The target is the UPF0102 protein BMAGN_0549 from Bifidobacterium magnum.

Target sequence: MEAFSFWCTGGMSENIFQRATSATDICGTATIRIPLPDAPIVNHMPSRQLGAYGEQLAAQWLTYLGWSIEACNWYSQYGELDLVARRDARSLVFVEVKTRRSTQQGLPQEAVTATKQRHLRKAACLWLAEHGQRIRHTDIRFDVIAIRMVRDHAQLTHIEGAFPWR

Starting minibinder sequence: MPDPYESSVVSILEYIEDTTKDPKLKERAAKLRKEVSGDMDNHFGIVLFQLRGSMSDEEIIDILEKLIGGKKKEKLHEFIDIVFPE

A model of the two together, with the target as the first chain:
């Protein structure tokens, strides 16, 4: 069984995204609420498993919106790329996924530190050198998906163009 | 728009050669264009294209001059370290 199987049974995965609701915060950032029928399991996950769960949720949400996932959890000497995705034939997006429980102190950390940005830029260059021969005439950007796990749902905020290449 | 639709090192160099007002830079671009390997062209063009708005033509030329003559593996790591220092 692959890591997707414990919440990616076909009808159930489709149902949670079909029931998602959307909003826009004051800054114009899209926020969605995705129901979590498996909330008791999610609420008891260790932090490492919660992060992997959030990455899977983000990947499946993007797929539901019609994006293509090119890579997940791609490791390099410069660090990990959480998701490499295409919005369409002309848009390639490196997505950093940040997952937190609602009970954590402070605001969700949507910003990526300068050090992490540098590592992500280097990892992205390496990915492009190895896989980018088929990527011509394409906009490339860095996004953040911030996920806050609430008692019975996930709040997903997608920040487009979260930081530049330089 | 040729340059926005071309992400090859050769195309970037042709644009600099054709548009620069600096005759020394023009000659440097033309020399580099003749020296760029197909492998270098394919791997670095898309990244350089994405970075053009944040680099001057001279900076692009400086980077490419440092990369000419290195081995493929060394060129990739050298490119990354030059573009993203520290």
């Amino acid at each position: 069984m692959e890591a997707f199987s414990f919440w990616c049974t076909g009808g159930m995965s489709e149902n949670i995204f079909q029931r998602a609701t959307s909003a826009t915060d004051i800054c114009g950032t899209a926020t969605i609420r995705i129901p979590l029928p498996d909330a008791p399991i999610v609420n008891h996950m260790p932090s490492r498993q919660l992060g992997a769960y959030g990455e899977q949720l983000a990947a499946q949400w993007l797929t539901y919106l019609g994006w293509s996932i090119e890579a997940c959890n791609w490791y390099s000497q410069y660090g990990e790329l959480d998701l490499v995705a295409r919005r369409d034939a002309r848009s390639l997006v490196f997505v950093e996924v940040k997952t937190r429980r609602s009970t954590q102190q402070g605001l969700p950390q949507e910003a990526v530190t300068a050090t992490k940005q540098r590592h992500l830029r280097k990892a992205a260059c390496l990915w492009l050198a190895e896989h980018g021969q088929r990527i011509r005439h394409t906009d490339i950007r860095f996004d953040v998906i911030a996920i806050r796990m609430v008692r019975d749902h996930a709040q997903l905020t997608h920040i487009e163009g979260a930081f530049p290449w330089r | 728009m040729p340059d926005p639709y071309e992400s090859s090192v050769v195309s970037i160099l042709e644009y600099i050669e054709d548009t620069t007002k600096d005759p020394k830079l023009k000659e440097r671009a033309a020399k580099l264009r003749k020296e760029v390997s197909g492998d270098m062209d394919n791997h670095f063009g898309i990244v350089l294209f994405q970075l053009r708005g944040s680099m001057s033509d001279e900076e692009i030329i400086d980077i490419l001059e440092k990369l000419i003559g290195g081995k493929k593996k060394e060129k990739l790591h050298e490119f990354i370290d030059i573009v993203f220092p520290e």

All structures and binding outcomes described here are computed predictions, and none has been measured.

What happens when the binder takes Q50R and E78K together? Q50, in helix 3, hydrogen-bonds to the backbone of target T138 and rests against I140 and W165. Binder E78 has no steady target contact.

Result: Predicted binding is improved, and this variant becomes the baseline. R50 lies against target L128, T138 and I140 and hydrogen-bonds to the backbone of G132 and I135. Arginine's reach probably suits this loop, though the effects of the two substitutions cannot be separated.

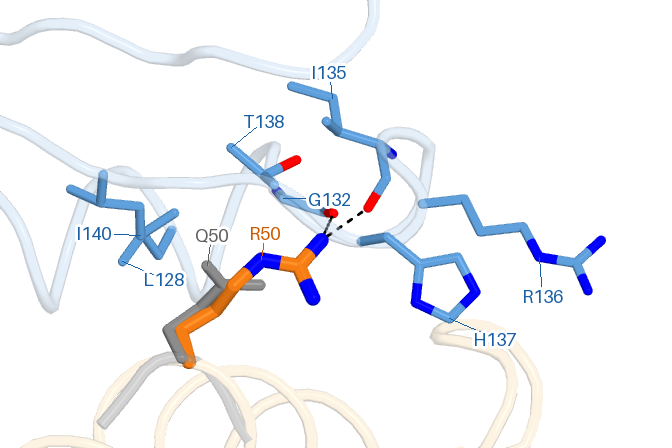
Q50R near target L128, G132, I135 and T138, with the old binder overlaid on the new pose, the old side chain gray, the new one orange and target residues blue. Throughout, dashed lines are the polar contacts of just the one model drawn; the text goes by what most predictions agree on, which may be fewer bonds.

How does the binder fare with L51R and F84R? L51 touches target W165, while F84 sits among target R121, K122, C125, W165 and R166.

Result: The pair is predicted to impair binding severely and is discarded. No reliable bound structure emerges. Plausibly, positive charges are poor replacements for nonpolar side chains beside so many basic target residues.

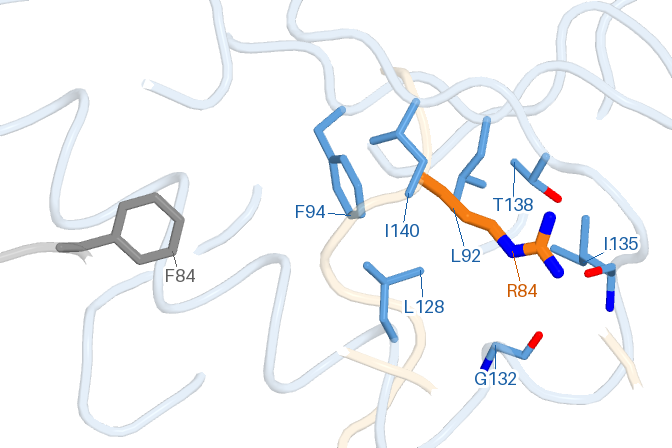
F84R overlaid on the earlier pose, with target L92, F94, L128, I135 and I140.

What does H43K do on its own? The binder's H43, in helix 3, leans on target A129 and hydrogen-bonds to its backbone.

Result: H43K is predicted to improve binding and joins the baseline. Lysine keeps the contact with A129 and trades the hydrogen bond for a salt bridge with target E130. Pairing with this acidic residue on a largely basic surface is the likely benefit.

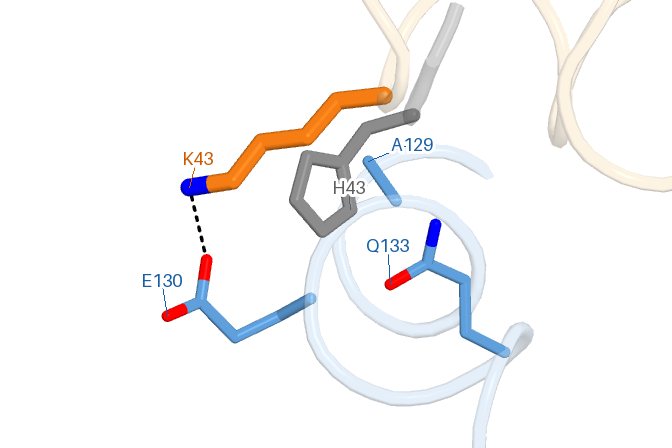
H43K beside target A129, E130 and Q133.

What follows from combining S54L and D81F? Binder S54 only grazes target W165 and R166, and D81, in helix 5, forms a salt bridge with target K122.

Result: Predicted binding is greatly reduced, so the baseline stands. L54 settles against W165 and R166, and F81 meets target Y78, but the salt bridge disappears, as does the backbone hydrogen bond from binder F84 to K122. The added nonpolar contact may not repay these polar losses.

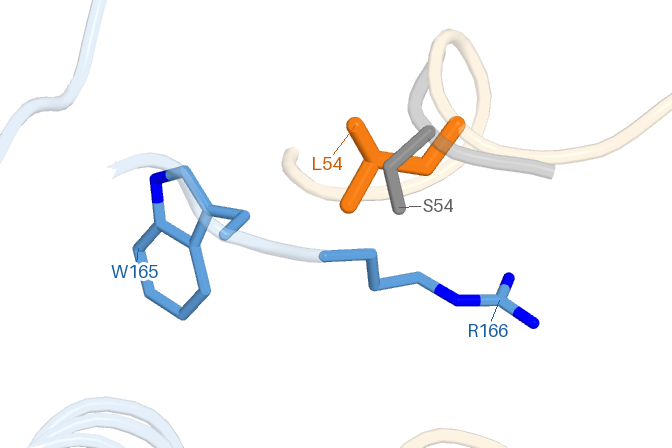
S54L beside target W165 and R166.

How do N42H and L51I, both in binder helix 3, affect the design? N42 brushes target Q133, and L51 rests on target W165.

Result: Together they are predicted to improve binding, and both are kept. Each new residue has the same partner as before, while binder S54 now also lies against W165. A better fit around the tryptophan is possible, but the contacts offer little explanation.

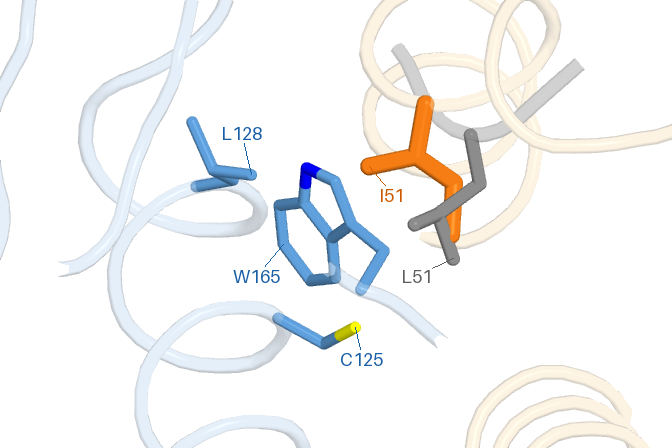
L51I with target C125, L128 and W165.

What is the effect of P2I with V47I? Binder P2 has no lasting target contact, whereas V47, in helix 3, fits against target C125, L128 and A129.

Result: Predicted binding is sharply reduced, and the variant is dropped. I47 retains only C125, and binder K43 loses its salt bridge to target E130. The extra methyl group may disturb how the helices meet, although this pair does not isolate it.

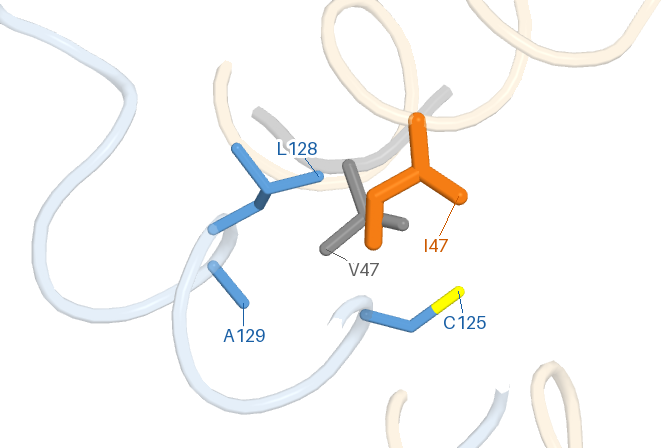
V47I facing target C125, L128 and A129.

What happens with P4Y alone? P4 lies early in binder helix 1 and has no steady contact with the target.

Result: The substitution is predicted to impair binding strongly, so proline stays. Y4 scarcely reaches target H137, yet binder Y5 loses target Q133, K43 loses its salt bridge and V47 loses target A129. Proline's rigid backbone may help position helix 1, which would explain effects elsewhere.

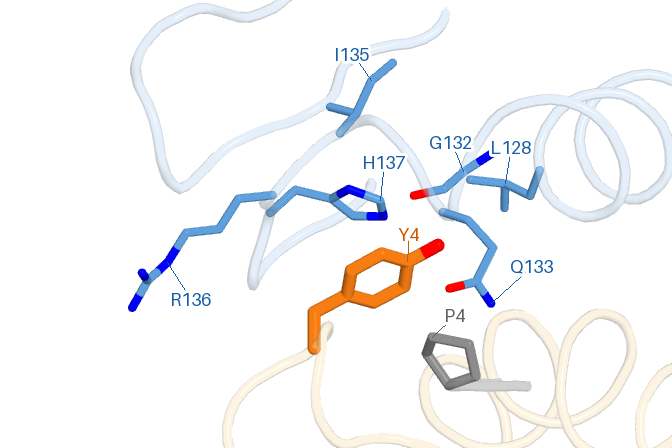
P4Y near target Q133, I135, R136 and H137, with the old binder overlaid on the new pose.

What if P4Y is accompanied by K24E, in binder helix 2? Neither original residue consistently touches the target.

Result: Predicted binding is again greatly reduced, and neither is kept. The new side chains find no steady partner. Binder R50 gains contact with target H137, but the links from binder Y5 to target Q133 and from K43 to target E130 vanish, as with P4Y alone, suggesting a shared cause.

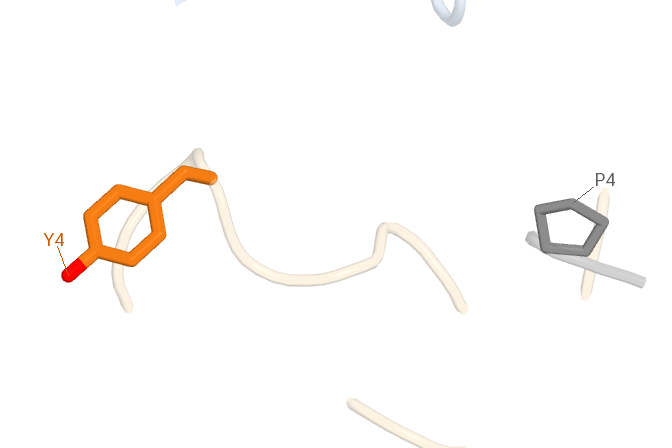
P4Y with the old binder overlaid on the new pose and no target residue near enough to draw.

How does P4Y do alongside V83L? Binder P4 has no steady partner, while V83, in helix 5, rests against target R166.

Result: The baseline holds, as predicted binding is much reduced. L83 only skims target C125 and R166, and the same Y5 and K43 interactions are lost. Leucine may fit less well, but P4Y could account for the decline by itself.

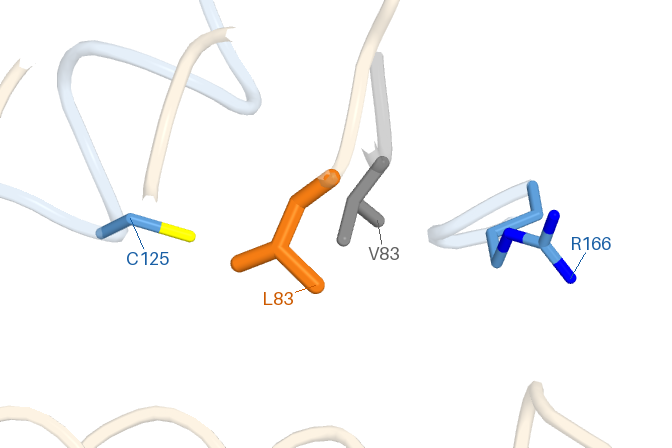
V83L with target C125 and R166.

What comes of pairing P4Y with H77T? Binder P4 lacks a regular contact, but H77, in helix 5, hydrogen-bonds to target Y78 and lies against both Y78 and L126.

Result: This variant is predicted to impair binding heavily and is set aside. T77 hardly reaches target Q77 and Y78, and binder Y5 again leaves target Q133. Threonine seems too short to stand in for histidine, though its cost cannot be separated from that of P4Y.

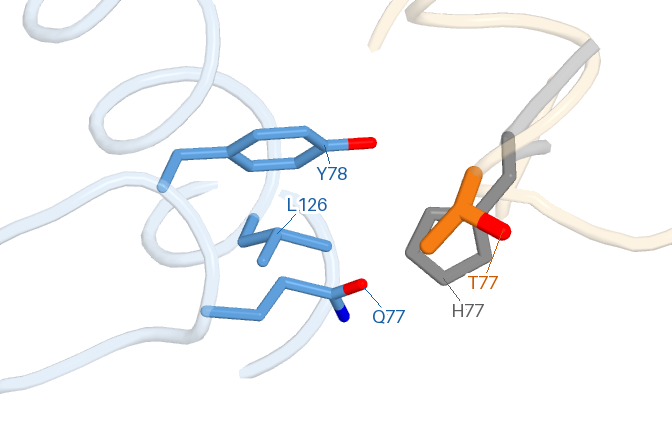
Binder H77T with target Q77, Y78 and L126.

What does the single substitution I46N do? In binder helix 3, I46 sits against the target's loop residues G132 and Q133.

Result: Predicted binding is reduced, and isoleucine remains. N46 hydrogen-bonds to the backbone of target L128, while binder R50 loses its packing with L128 and binder H77 its packing with target Y78. A new hydrogen bond apparently does not make up for lost nonpolar contact, perhaps because the amide must shed water to form it.

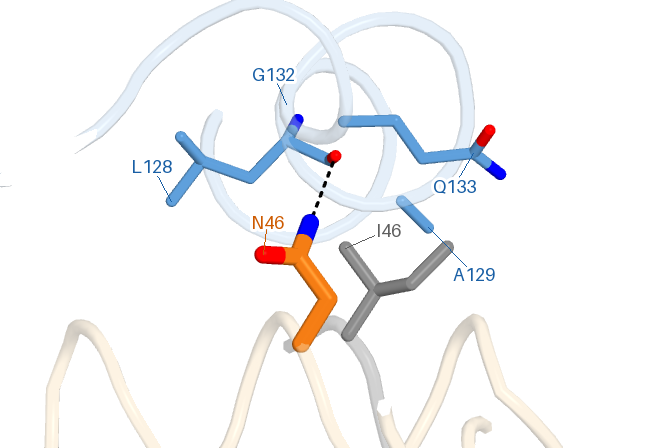
I46N among target L128, A129, G132 and Q133.

How do P2I and R50A perform together? Binder P2 has no steady partner. R50 touches target L128 and I135 and hydrogen-bonds to the backbone of G132 and I135.

Result: Predicted binding is improved, and both enter the baseline. A50 makes only faint contact, but binder Y5 now lies against target I135 and R136, and binder F49 against I135. Removing the long arginine may let this loop settle onto the aromatic rings, although a contribution from P2I cannot be excluded.

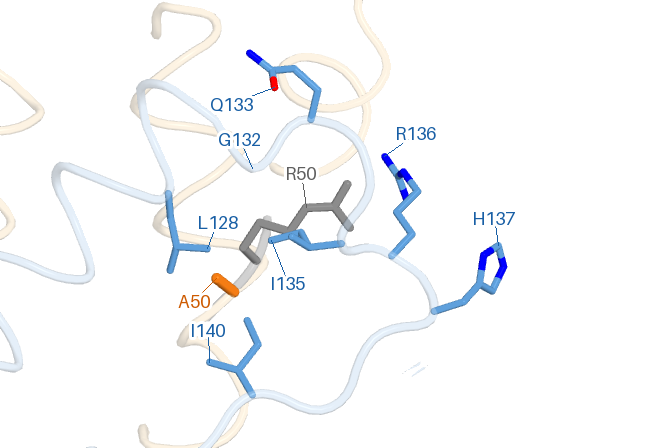
R50A with target L128, G132, I135, R136 and I140.

What do P4Y and V83L do on this baseline? The backbone of binder P4 now hydrogen-bonds to target R136, and V83 still rests on target R166.

Result: They are predicted to impair binding greatly and are not adopted. Y4 has no steady contact, L83 just brushes R166, and binder Y5 loses its hold on target Q133 and I135. Disruption around helix 1 is again a likely contributor.

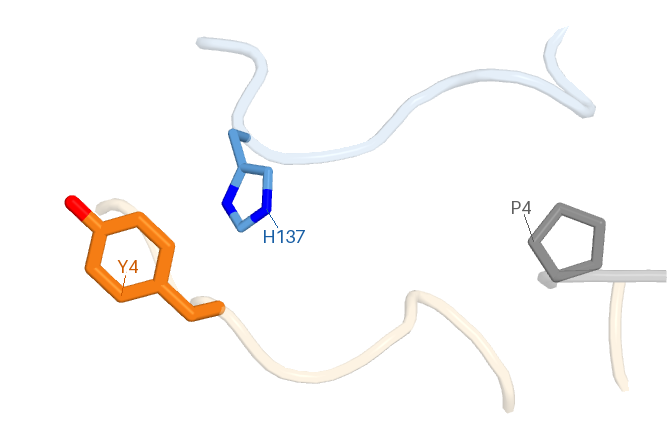
P4Y near target H137, with the old binder overlaid on the new pose.

What about P4Y with V47I? Binder P4 has its backbone hydrogen bond to target R136, and V47 touches target C125 and A129.

Result: Predicted binding is reduced, leaving the baseline in place. I47 adds contact with target L128, but the bond to R136 goes and binder Y5 parts from target Q133 and I135. The losses along this loop appear to outweigh the new packing.

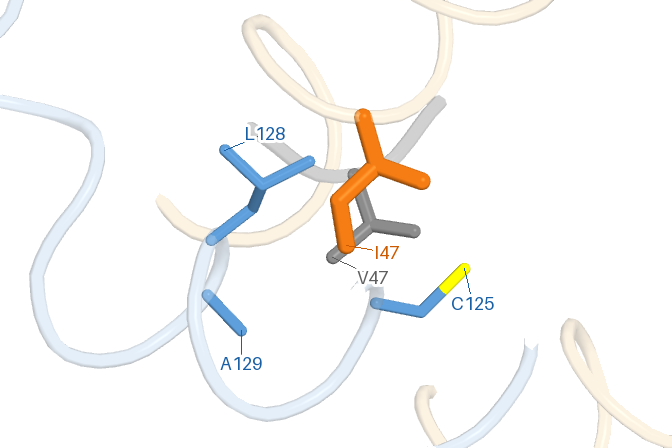
V47I beside target C125, L128 and A129.

How does the present baseline respond to P4Y and H77T? Binder P4 bonds to target R136, while binder H77 engages target Y78 and L126.

Result: The combination is predicted to impair binding and is not carried forward. Y4 lacks a steady partner, T77 only grazes Y78, and binder Y5 and F49 both lose their packing against target I135. Separate parts of the interface seem to loosen together.

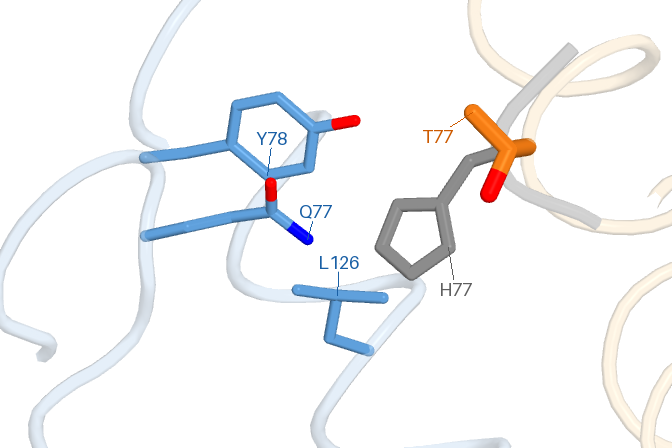
Binder H77T near target Q77, Y78 and L126.

What does V47I do by itself? The binder's valine lies against C125 and A129 on the target helix.

Result: Predicted binding is greatly reduced, so valine stays. I47 touches both residues and L128 as well, yet binder Y5 loses target Q133 and I135 even with P4 present. Extra bulk here probably shifts the binder enough to spoil contacts elsewhere. The contacts do not explain why the loss is milder when P4Y is included.

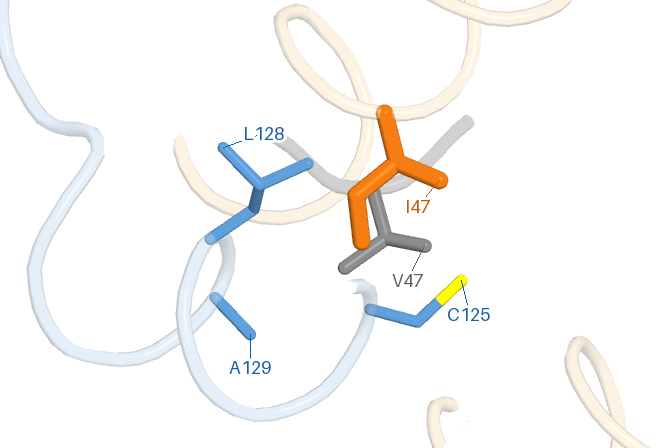
V47I with target C125, L128 and A129.

What happens with F49K and F84Y? Binder F49 lies against target I135 and R136. F84 nestles among target R121, K122, C125, W165 and R166.

Result: Predicted binding is reduced, and both phenylalanines are retained. Y84 adds a hydrogen bond to the backbone of W165 but loses C125. K49 finds no steady partner, and binder Y5 lets go of I135. Losing aromatic cover on the loop is a plausible cause, though neither substitution is tested alone.

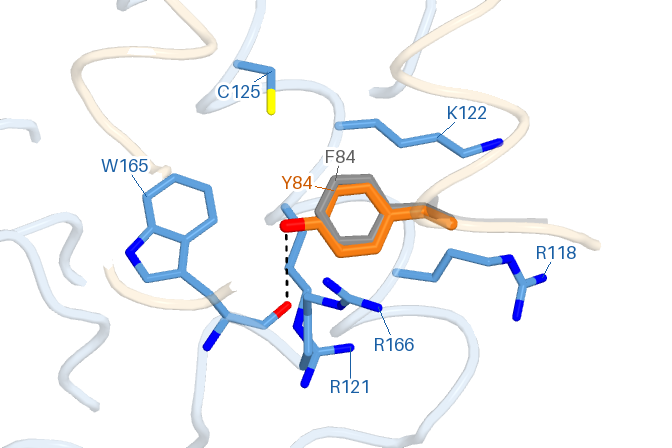
F84Y among target R121, K122, C125, W165 and R166.

How does the binder fare with I51G and H77L? I51 rests on target W165, and binder H77 hydrogen-bonds to target Y78 while touching L126.

Result: The pair is predicted to impair binding severely and is discarded. No dependable pose is available to explain why. Glycine removes a nonpolar side chain and may destabilize helix 3, while leucine cannot make histidine's hydrogen bond, so either could contribute.

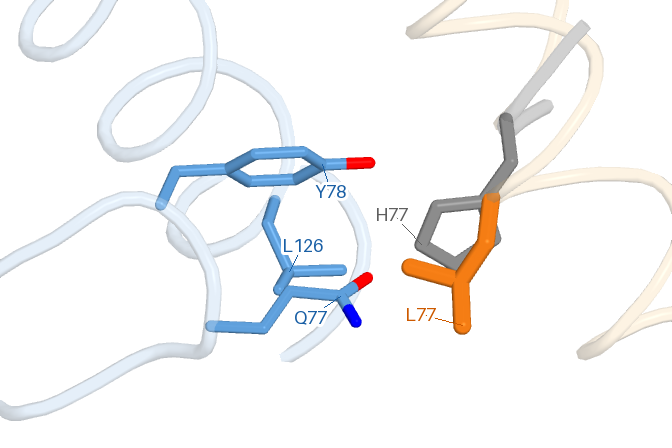
Binder H77L with target Q77, Y78 and L126.

The best design overall carries P2I, N42H, H43K, Q50A, L51I and E78K. Its predicted binding is greatly improved over the start, and its interface is modelled with confidence.

Final sequence: MIDPYESSVVSILEYIEDTTKDPKLKERAAKLRKEVSGDMDHKFGIVLFAIRGSMSDEEIIDILEKLIGGKKKEKLHKFIDIVFPE

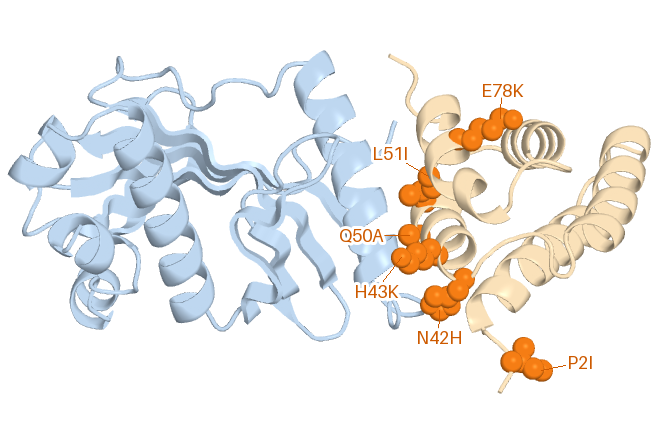
The whole final complex, with the target pale blue, the binder pale orange and side chains that differ from the start as orange spheres.

The predictions favor a binder with closely fitted nonpolar side chains: V47 and I80 against the target helix around C125, I46 by target L128 and G132, I51 on target W165, and F84 among target R121, K122 and W165. At the target loop from Q133 to R136, they favor the binder's aromatic Y5 and F49, with proline at position 4 and, apparently, a small residue at 50.

Polar partners complete the modelled interface, with binder K43 paired to target E130, binder D81 to target K122 and binder H77 to target Y78. Of these, only K43 is supported by a substitution made alone.

The predictions disfavor tyrosine at binder position 4, asparagine at 46 and the added bulk of isoleucine at 47. Combined substitutions also argue, less directly, against arginine at 51 and 84 and against replacing F49, H77 or D81. A new local contact seems to be worth little if it costs the binder its hold elsewhere.